The target is the sensory transduction protein LytR from Eubacteriales.

Target sequence: MRKLAVQINNNYAFINPQNIILITRKDRKSVIYSVSKTYSVNESLGRLEQLLDNVSFFRCHKGYIVNVEMVAEFTPYGNKTYLVTLMNTNETALITIDKAKEFRQKYCLE

Starting binder sequence: MTLRERIEAAADRVERGDLEGMNAVVAELIREASDLVDGDPGSEEANDLFDRALDVFPELQRRLRAQQ

Folding the sequences together gives this model.
């Protein structure tokens, strides 16, 4: 499997995509939560979305990309949004109602 | 109140542990900031507001989890 190459300040890191749980925005950077380490990287969510395969990773919200295999539960969260619970972390994500419908259509047996 | 003032007030409430009803408040603020970015994707202010609103969400979840 090809590694994800990212820039951390002036350094490069090479991340196994299978270890990525979720990606979010913080302080104009992207934060990648993996099973063993958290990375704060220069690439935008949009750029990371382009680099990652769209079978295993899903842009569920303007602020989140999730590893589809790690998604455990959607719970109502305010108006027209669900909270996303993920395996192997206490971190959570958000998914819009429209993206939740897309997720079910693309990844779920229904 | 401006959107920025409302976001900062929400962040302050979460920091103080005033968590009642805050899921709905934070959800609305994130949606409002997201709409601003959609209307002007290149706006530094809109993107800053979105990042700040979004940052309140994980802190709120951490504090709600700690209360259980």

All structures and changes in binding described here come from computation, and none has been measured.

## Step 1: N23D+P58Y

In the starting binder, N23 on the second helix rests against target Y77, while P58 on the third only grazes target Y64. Engineered into this design, N23D+P58Y is predicted to preserve binding. D23 adds a hydrogen bond to Y77, and Y58 lies against target K26 and Y64, hydrogen bonding to Y64 and the target's R25 backbone. Contacts lost at binder L54 and F57 may offset these gains. Neither substitution is retained.

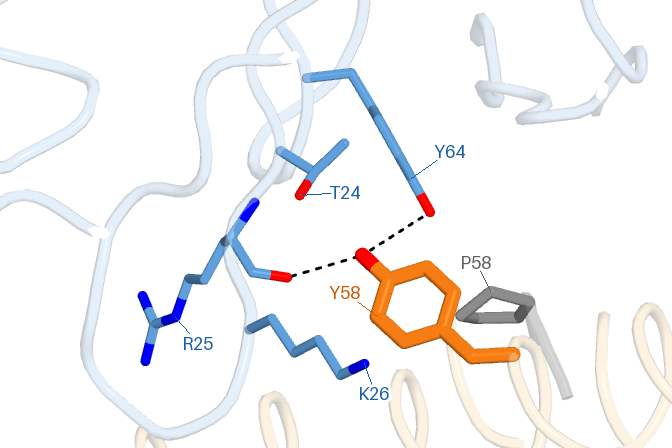
P58Y near target T24, R25, K26 and Y64, with the old side chain in gray, the new one in orange and target residues in blue. Only one of the repeated predictions is pictured each time, with dashes for its possible hydrogen bonds; some don't hold up in repeat predictions, and the text doesn't count them.

## Step 2: F57L

Binder F57, on the third helix, covers a largely hydrophobic patch formed by target Y64, Y77, L83, T92, A93 and L94. Modelling F57L suggests better binding. Leucine keeps only Y77, L83 and L94, but binder I30 now reaches target L94, and binder N47 and D51 gain contacts with target R25. The smaller side chain may let the helices settle differently while still covering the patch. This becomes the best design so far.

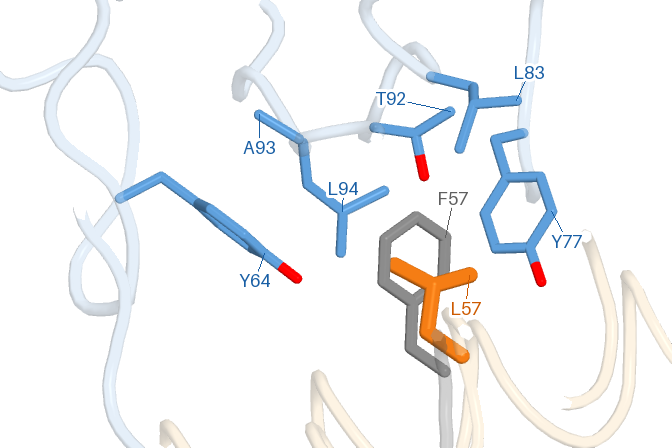
F57L among target Y64, Y77, L83, T92, A93 and L94.

## Step 3: I30L

Binder I30, on the second helix, now sits against target L94. Variant I30L shows a computed loss in affinity. Leucine scarcely reaches L94, and binder L57 loses target L83, although binder L54 gains contacts elsewhere. Since the two isomers are similar in size, the position of the branch probably matters. I30 stays.

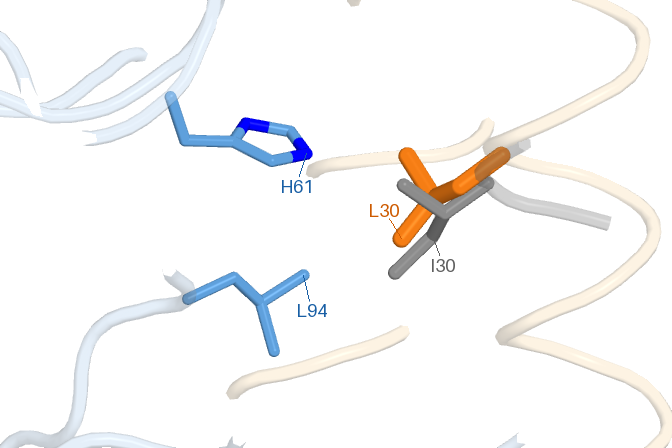
I30L beside target H61 and L94.

## Step 4: R65W

Near the end of the third helix, binder R65 lies along target N90 and hydrogen bonds to its backbone. Following R65W, the target is expected to be bound less well than by the best design so far. Tryptophan finds no stable contact, plausibly because its rigid ring cannot follow the flexible arginine to this loop. R65 is kept.

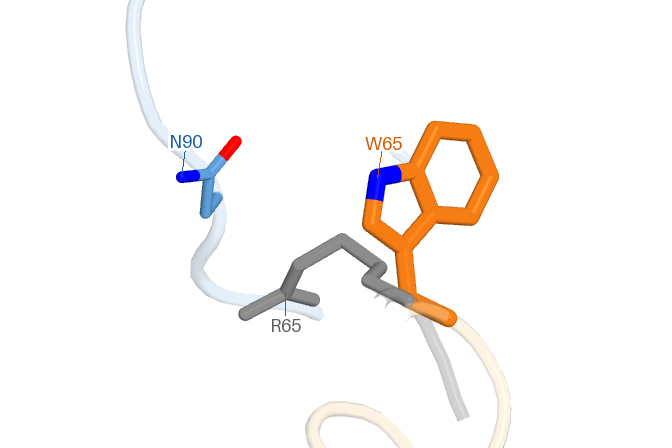
R65W near target N90.

## Step 5: F50Y

Binder F50, on the third helix, nestles among target R25, H61, K62 and G63. In the prediction, F50Y appears to compromise binding severely. The complex can no longer be placed reliably, so no new contacts can be described. One inference is that the site lacks either room or a hydrogen-bonding partner for the added hydroxyl. The substitution is discarded.

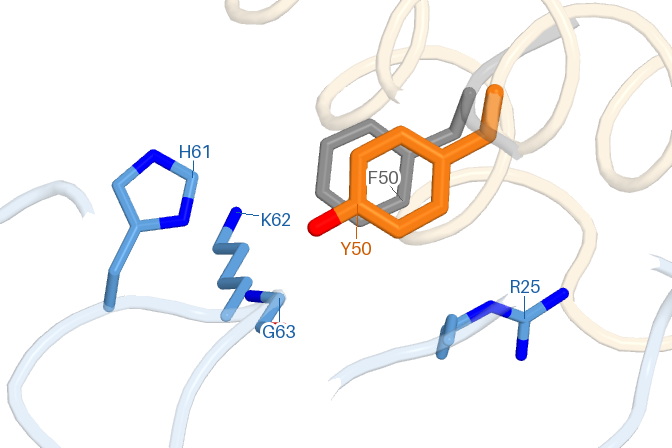
F50Y with target R25, H61, K62 and G63.

## Step 6: L57I+R65Y

Binder L57 contacts target Y77, L83 and L94, and binder R65 holds the backbone of target N90. Introduced together, L57I+R65Y is predicted to loosen binding. I57 retains only L94, Y65 has no lasting partner, and binder N23 loses a hydrogen bond to target Y77. Both positions give up contacts, so either could be responsible, and neither change is adopted.

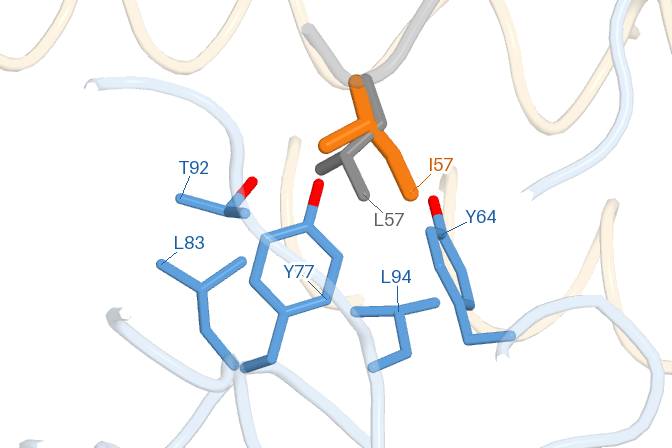
L57I among target Y64, Y77, L83, T92 and L94.

## Step 7: L54I

Binder L54 lies between F50 and L57 on the third helix and leans on target Y64. Modelling L54I suggests much poorer binding. Isoleucine still touches Y64, and binder N47 even gains target R28, so the contacts do not explain the result. Branching close to the backbone may suit this helical position poorly. L54 remains.

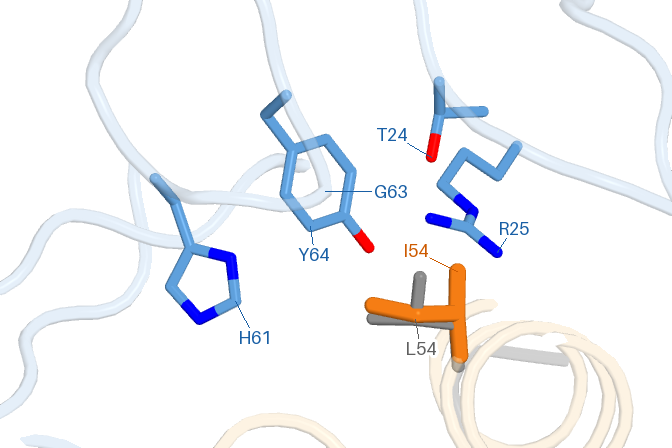
L54I near target T24, R25, H61, G63 and Y64.

## Step 8: N23Y+R65H

Binder N23 touches and hydrogen bonds to target Y77, while binder R65 engages target N90. Variant N23Y+R65H gives a large predicted loss in affinity. Y23 reaches target Y77 and L83, but binder A27 and L57 lose Y77, and H65 makes no persistent contact. The new ring may crowd out its neighbours, though its effect cannot be separated from the loss at N90. The pair is set aside.

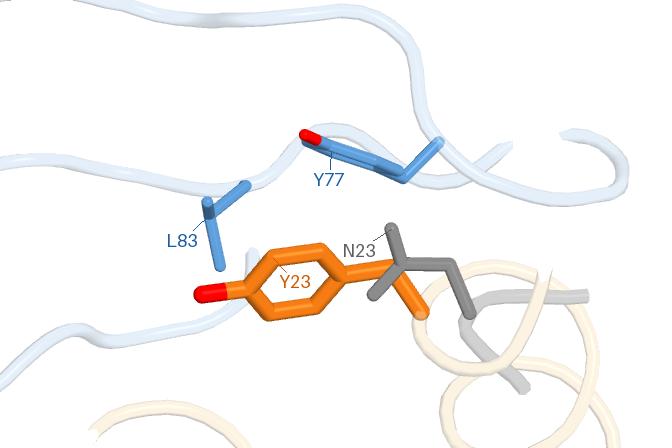
N23Y beside target Y77 and L83.

## Step 9: V26L+R65H

Binder V26, on the second helix, only brushes target Y77, and binder R65 is bonded to the target's N90 backbone. Following V26L+R65H, the target is expected to be bound far less well. Neither new side chain keeps hold of the target. R65H is common to this step and the previous one, which makes it a suspect, but it is not isolated in either. Both substitutions are dropped.

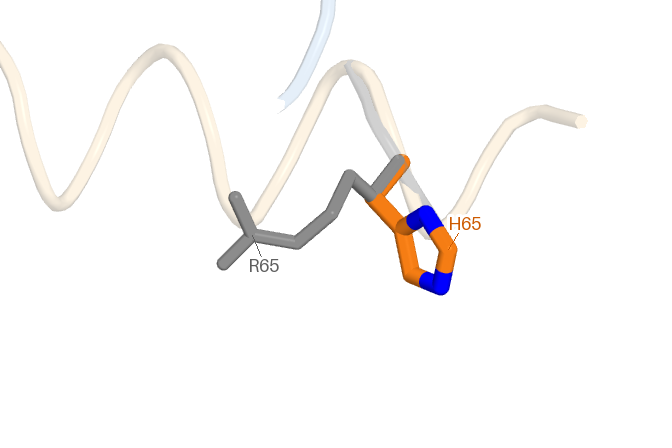
R65H with the old binder laid onto the new pose, where no target residue is close enough to be drawn.

## Step 10: L57F+L60R

Binder L57 meets target Y77, L83 and L94, and binder L60, a turn further along, hardly touches Y77. By computation, L57F+L60R appears to boost binding. F57 again spans the wider patch, R60 hydrogen bonds to Y77, and binder D51 gains a salt bridge with target R28.

This becomes the best design so far. It differs from the start only by L60R, which therefore seems useful, probably because arginine offers Y77 a polar partner that leucine cannot. Whether phenylalanine outperforms leucine in the presence of R60 remains open.

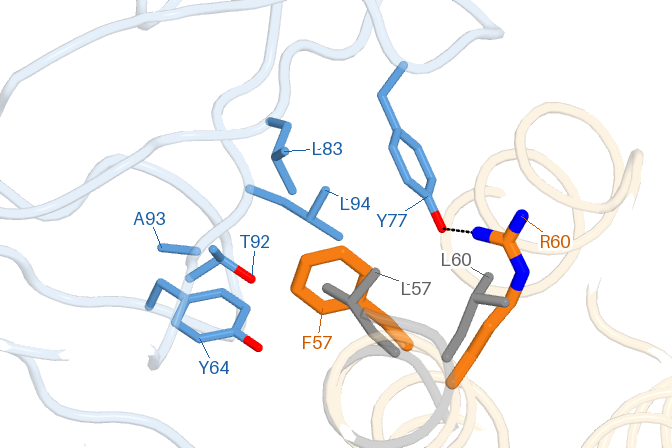
L57F+L60R with target Y64, Y77, L83, T92, A93 and L94.

## Step 11: S34D+D38Q

On the second helix, binder S34 touches target K62, and binder D38 forms a salt bridge with it. Engineered into the best design so far, S34D+D38Q is predicted to preserve binding. The binder adopts a different pose, however, with D34 hydrogen bonding to target S44 and the G46 backbone, and Q38 against target R47. The similar outcome thus does not show that the K62 contacts are dispensable. The pair is not carried forward.

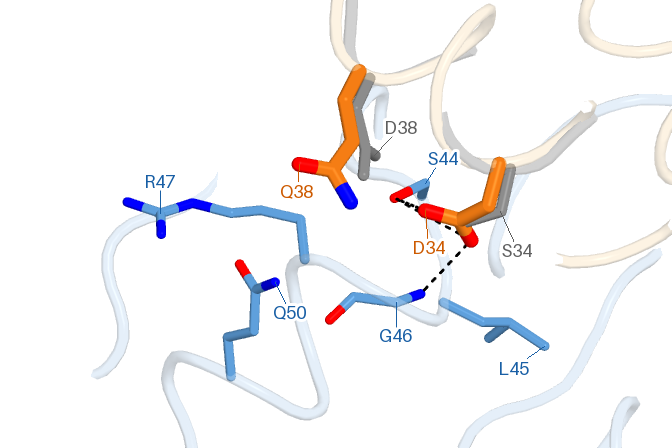
S34D+D38Q near target S44, L45, G46, R47 and Q50, with the old binder laid onto the new pose.

## Step 12: F57Y

The restored binder F57 covers target Y64, Y77, L83, T92, A93 and L94. Modelling F57Y suggests far poorer binding. The pose shifts, leaving the tyrosine only glancing target N79, and binder E44, D51 and R60 lose polar contacts. A patch that accepts both leucine and phenylalanine probably cannot accommodate a buried hydroxyl. F57 stays.

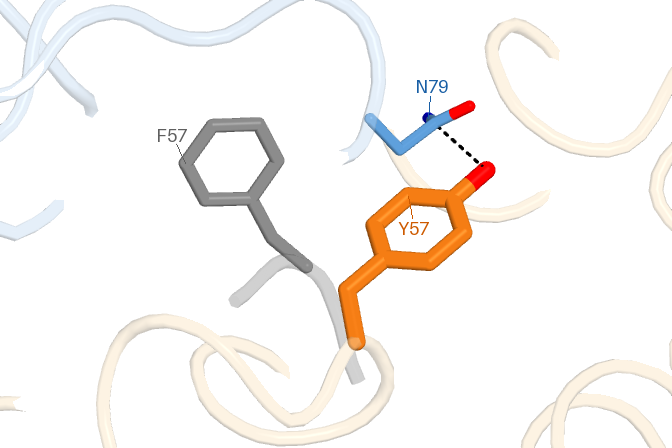
F57Y near target N79, with the old binder laid onto the new pose.

## Step 13: N47I+R65Y

Binder N47, early in the third helix, lightly touches target R25 and R28. Binder R65 contacts target N90 and, in this model, forms a salt bridge with target E91. Variant N47I+R65Y shows a computed loss in affinity. I47 remains peripheral, and Y65 touches N90 without either of arginine's polar bonds. Binder F50 also loses target R25, and binder D51 its bridge to target R28. These losses may account for the result, but cannot be assigned to one substitution. Neither is kept.

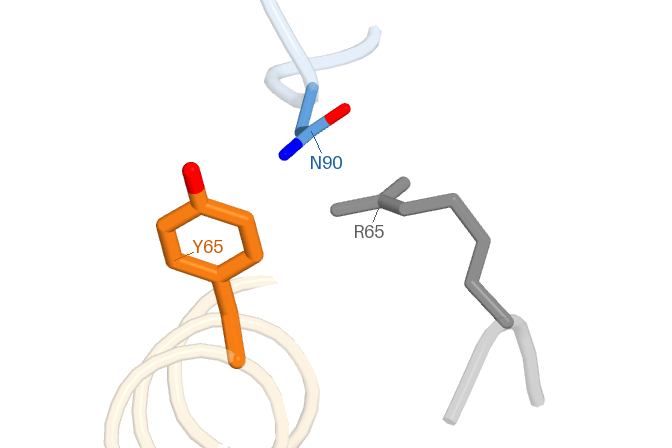
R65Y near target N90, with the old binder laid onto the new pose.

## Step 14: P58R

Binder P58 sits within the third helix, making only marginal contact with target Y64. Following P58R, the target is expected to be bound better. Arginine hydrogen bonds to target T24 and the R25 backbone, which apparently outweighs its proximity to the positive target K26 and the loss of some bonds to target R28. Removing proline may also steady the helix, although Y58 removed it too and brought no gain alongside N23D. The variant becomes the best design so far.

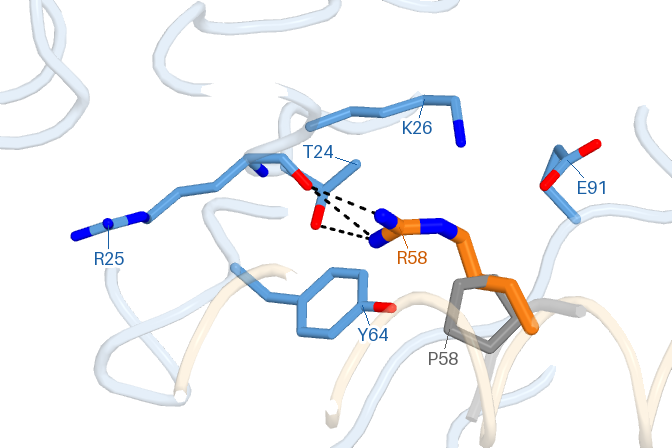
P58R with target T24, R25, K26, Y64 and E91.

## Step 15: R65Y

Binder R65 still rests on target N90 and bonds to its backbone. Made alone, R65Y appears to be neutral in the prediction. Tyrosine here both touches and hydrogen bonds to N90, which may explain why it can stand in for arginine. This points toward L57I and N47I as the costly members of the earlier pairs, but only tentatively, since the background has changed. R65 is retained.

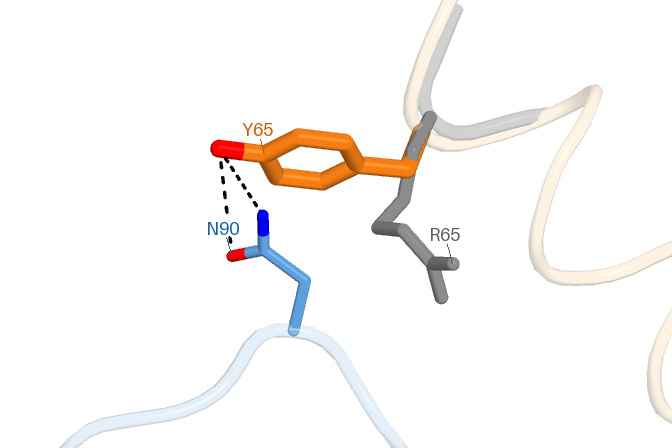
R65Y beside target N90.

## Step 16: Q61R

Binder Q61, on the third helix, skims target Y77, L83 and T92. Added to the best design so far, Q61R is predicted to leave binding about the same. Arginine settles against L83 but forms no polar bond, and binder V37 loses target K62. The extra length seems to buy little at the edge of the patch, and Q61 stays.

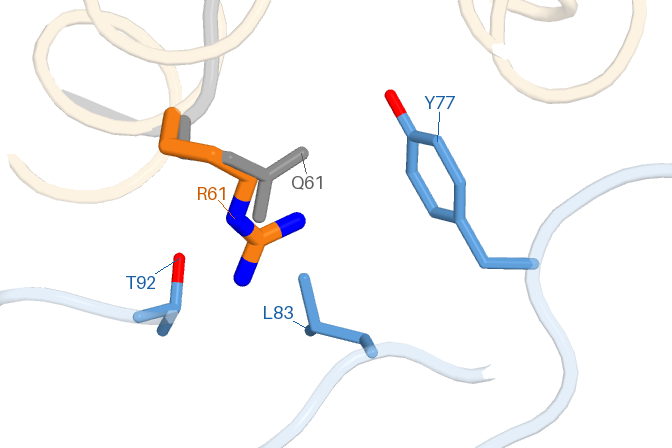
Q61R near target Y77, L83 and T92.

## Step 17: I30V

Binder I30 now has only slight contact with target H61 and L94. Modelling I30V suggests unchanged binding. Valine fits against L94 despite being smaller. Unlike the leucine tried earlier, it shares isoleucine's branch next to the backbone, which may be the shape this position prefers. I30 is kept.

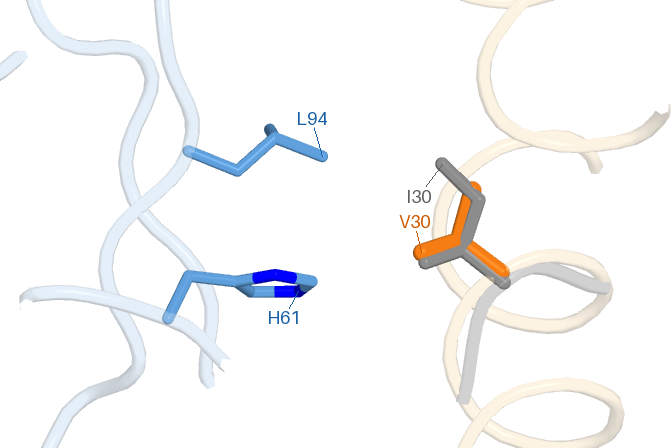
I30V beside target H61 and L94.

## Step 18: V26I

In the current design, binder V26 lies against target Y77. Variant V26I gives essentially no change in computed affinity. Isoleucine keeps the same contact, and its additional carbon apparently finds nothing further to cover. V26 remains.

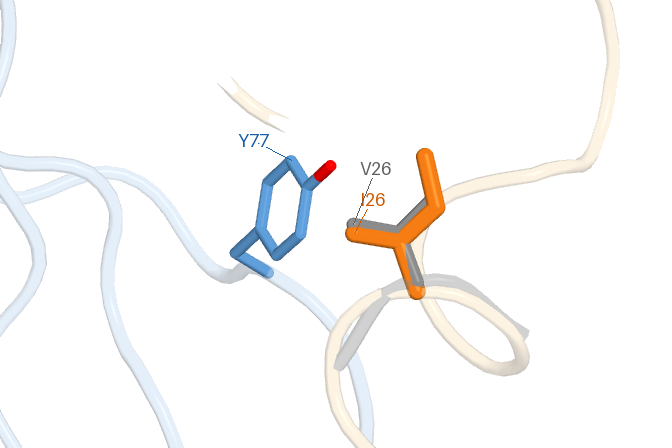
V26I beside target Y77.

## Step 19: N47F

Binder N47 now hydrogen bonds to target R25, with one of its bonds involving the backbone. Following N47F, the target is expected to be bound about as well as before. Phenylalanine lies against R25, and binder E44 gains a salt bridge with target R28. These contacts plausibly compensate for the lost hydrogen bonds. The substitution is not adopted.

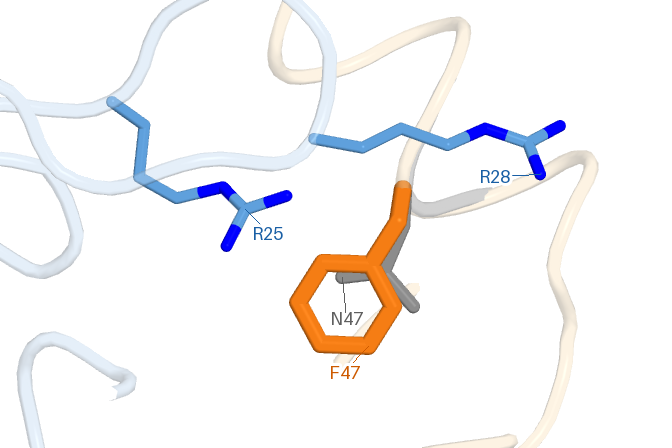
N47F near target R25 and R28.

## The resulting design

The best design overall is that of step 14, which carries P58R+L60R, with position 57 returned to phenylalanine. It is predicted to bind far better than the starting binder, and its interface is modelled with confidence.

Final binder sequence: MTLRERIEAAADRVERGDLEGMNAVVAELIREASDLVDGDPGSEEANDLFDRALDVFRERQRRLRAQQ

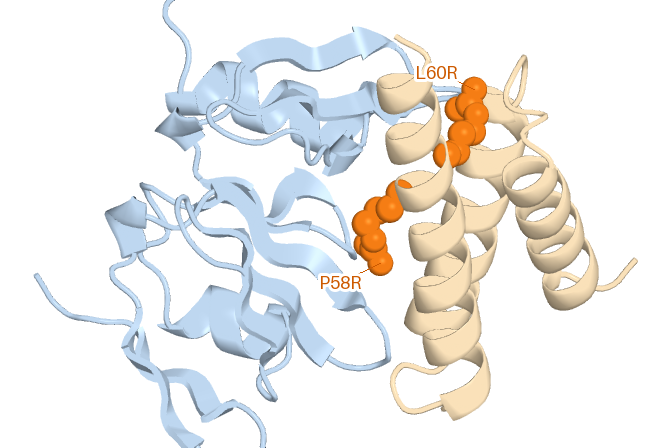
The final complex, with the target in pale blue, the binder in pale orange and side chains that differ from the start as orange spheres.

The predictions favor a nonpolar core on the binder's third helix. F50 fits among target R25, H61, K62 and G63, and phenylalanine or leucine at binder position 57 covers target Y77, L83 and L94. Tyrosine at either position, or isoleucine in place of binder L54, is predicted to be very costly. On the second helix, isoleucine or valine suits positions 26 and 30, whereas leucine at 30 does not.

Around this core, the models favor long hydrogen-bond donors: binder R58 for target T24 and the R25 backbone, binder R60 for target Y77, and binder R65 for target N90. Tyrosine can serve at 65, but tryptophan fares worse, and histidine appears only in much poorer pairs. Binder D38, D51 and D55 complement target K62, R25 and K26, respectively, although none is tested alone. Binder positions 47 and 61 tolerate phenylalanine and arginine, respectively, without benefit. Overall, the predictions favor keeping hydroxyls out of the core and extending polar contacts from its rim.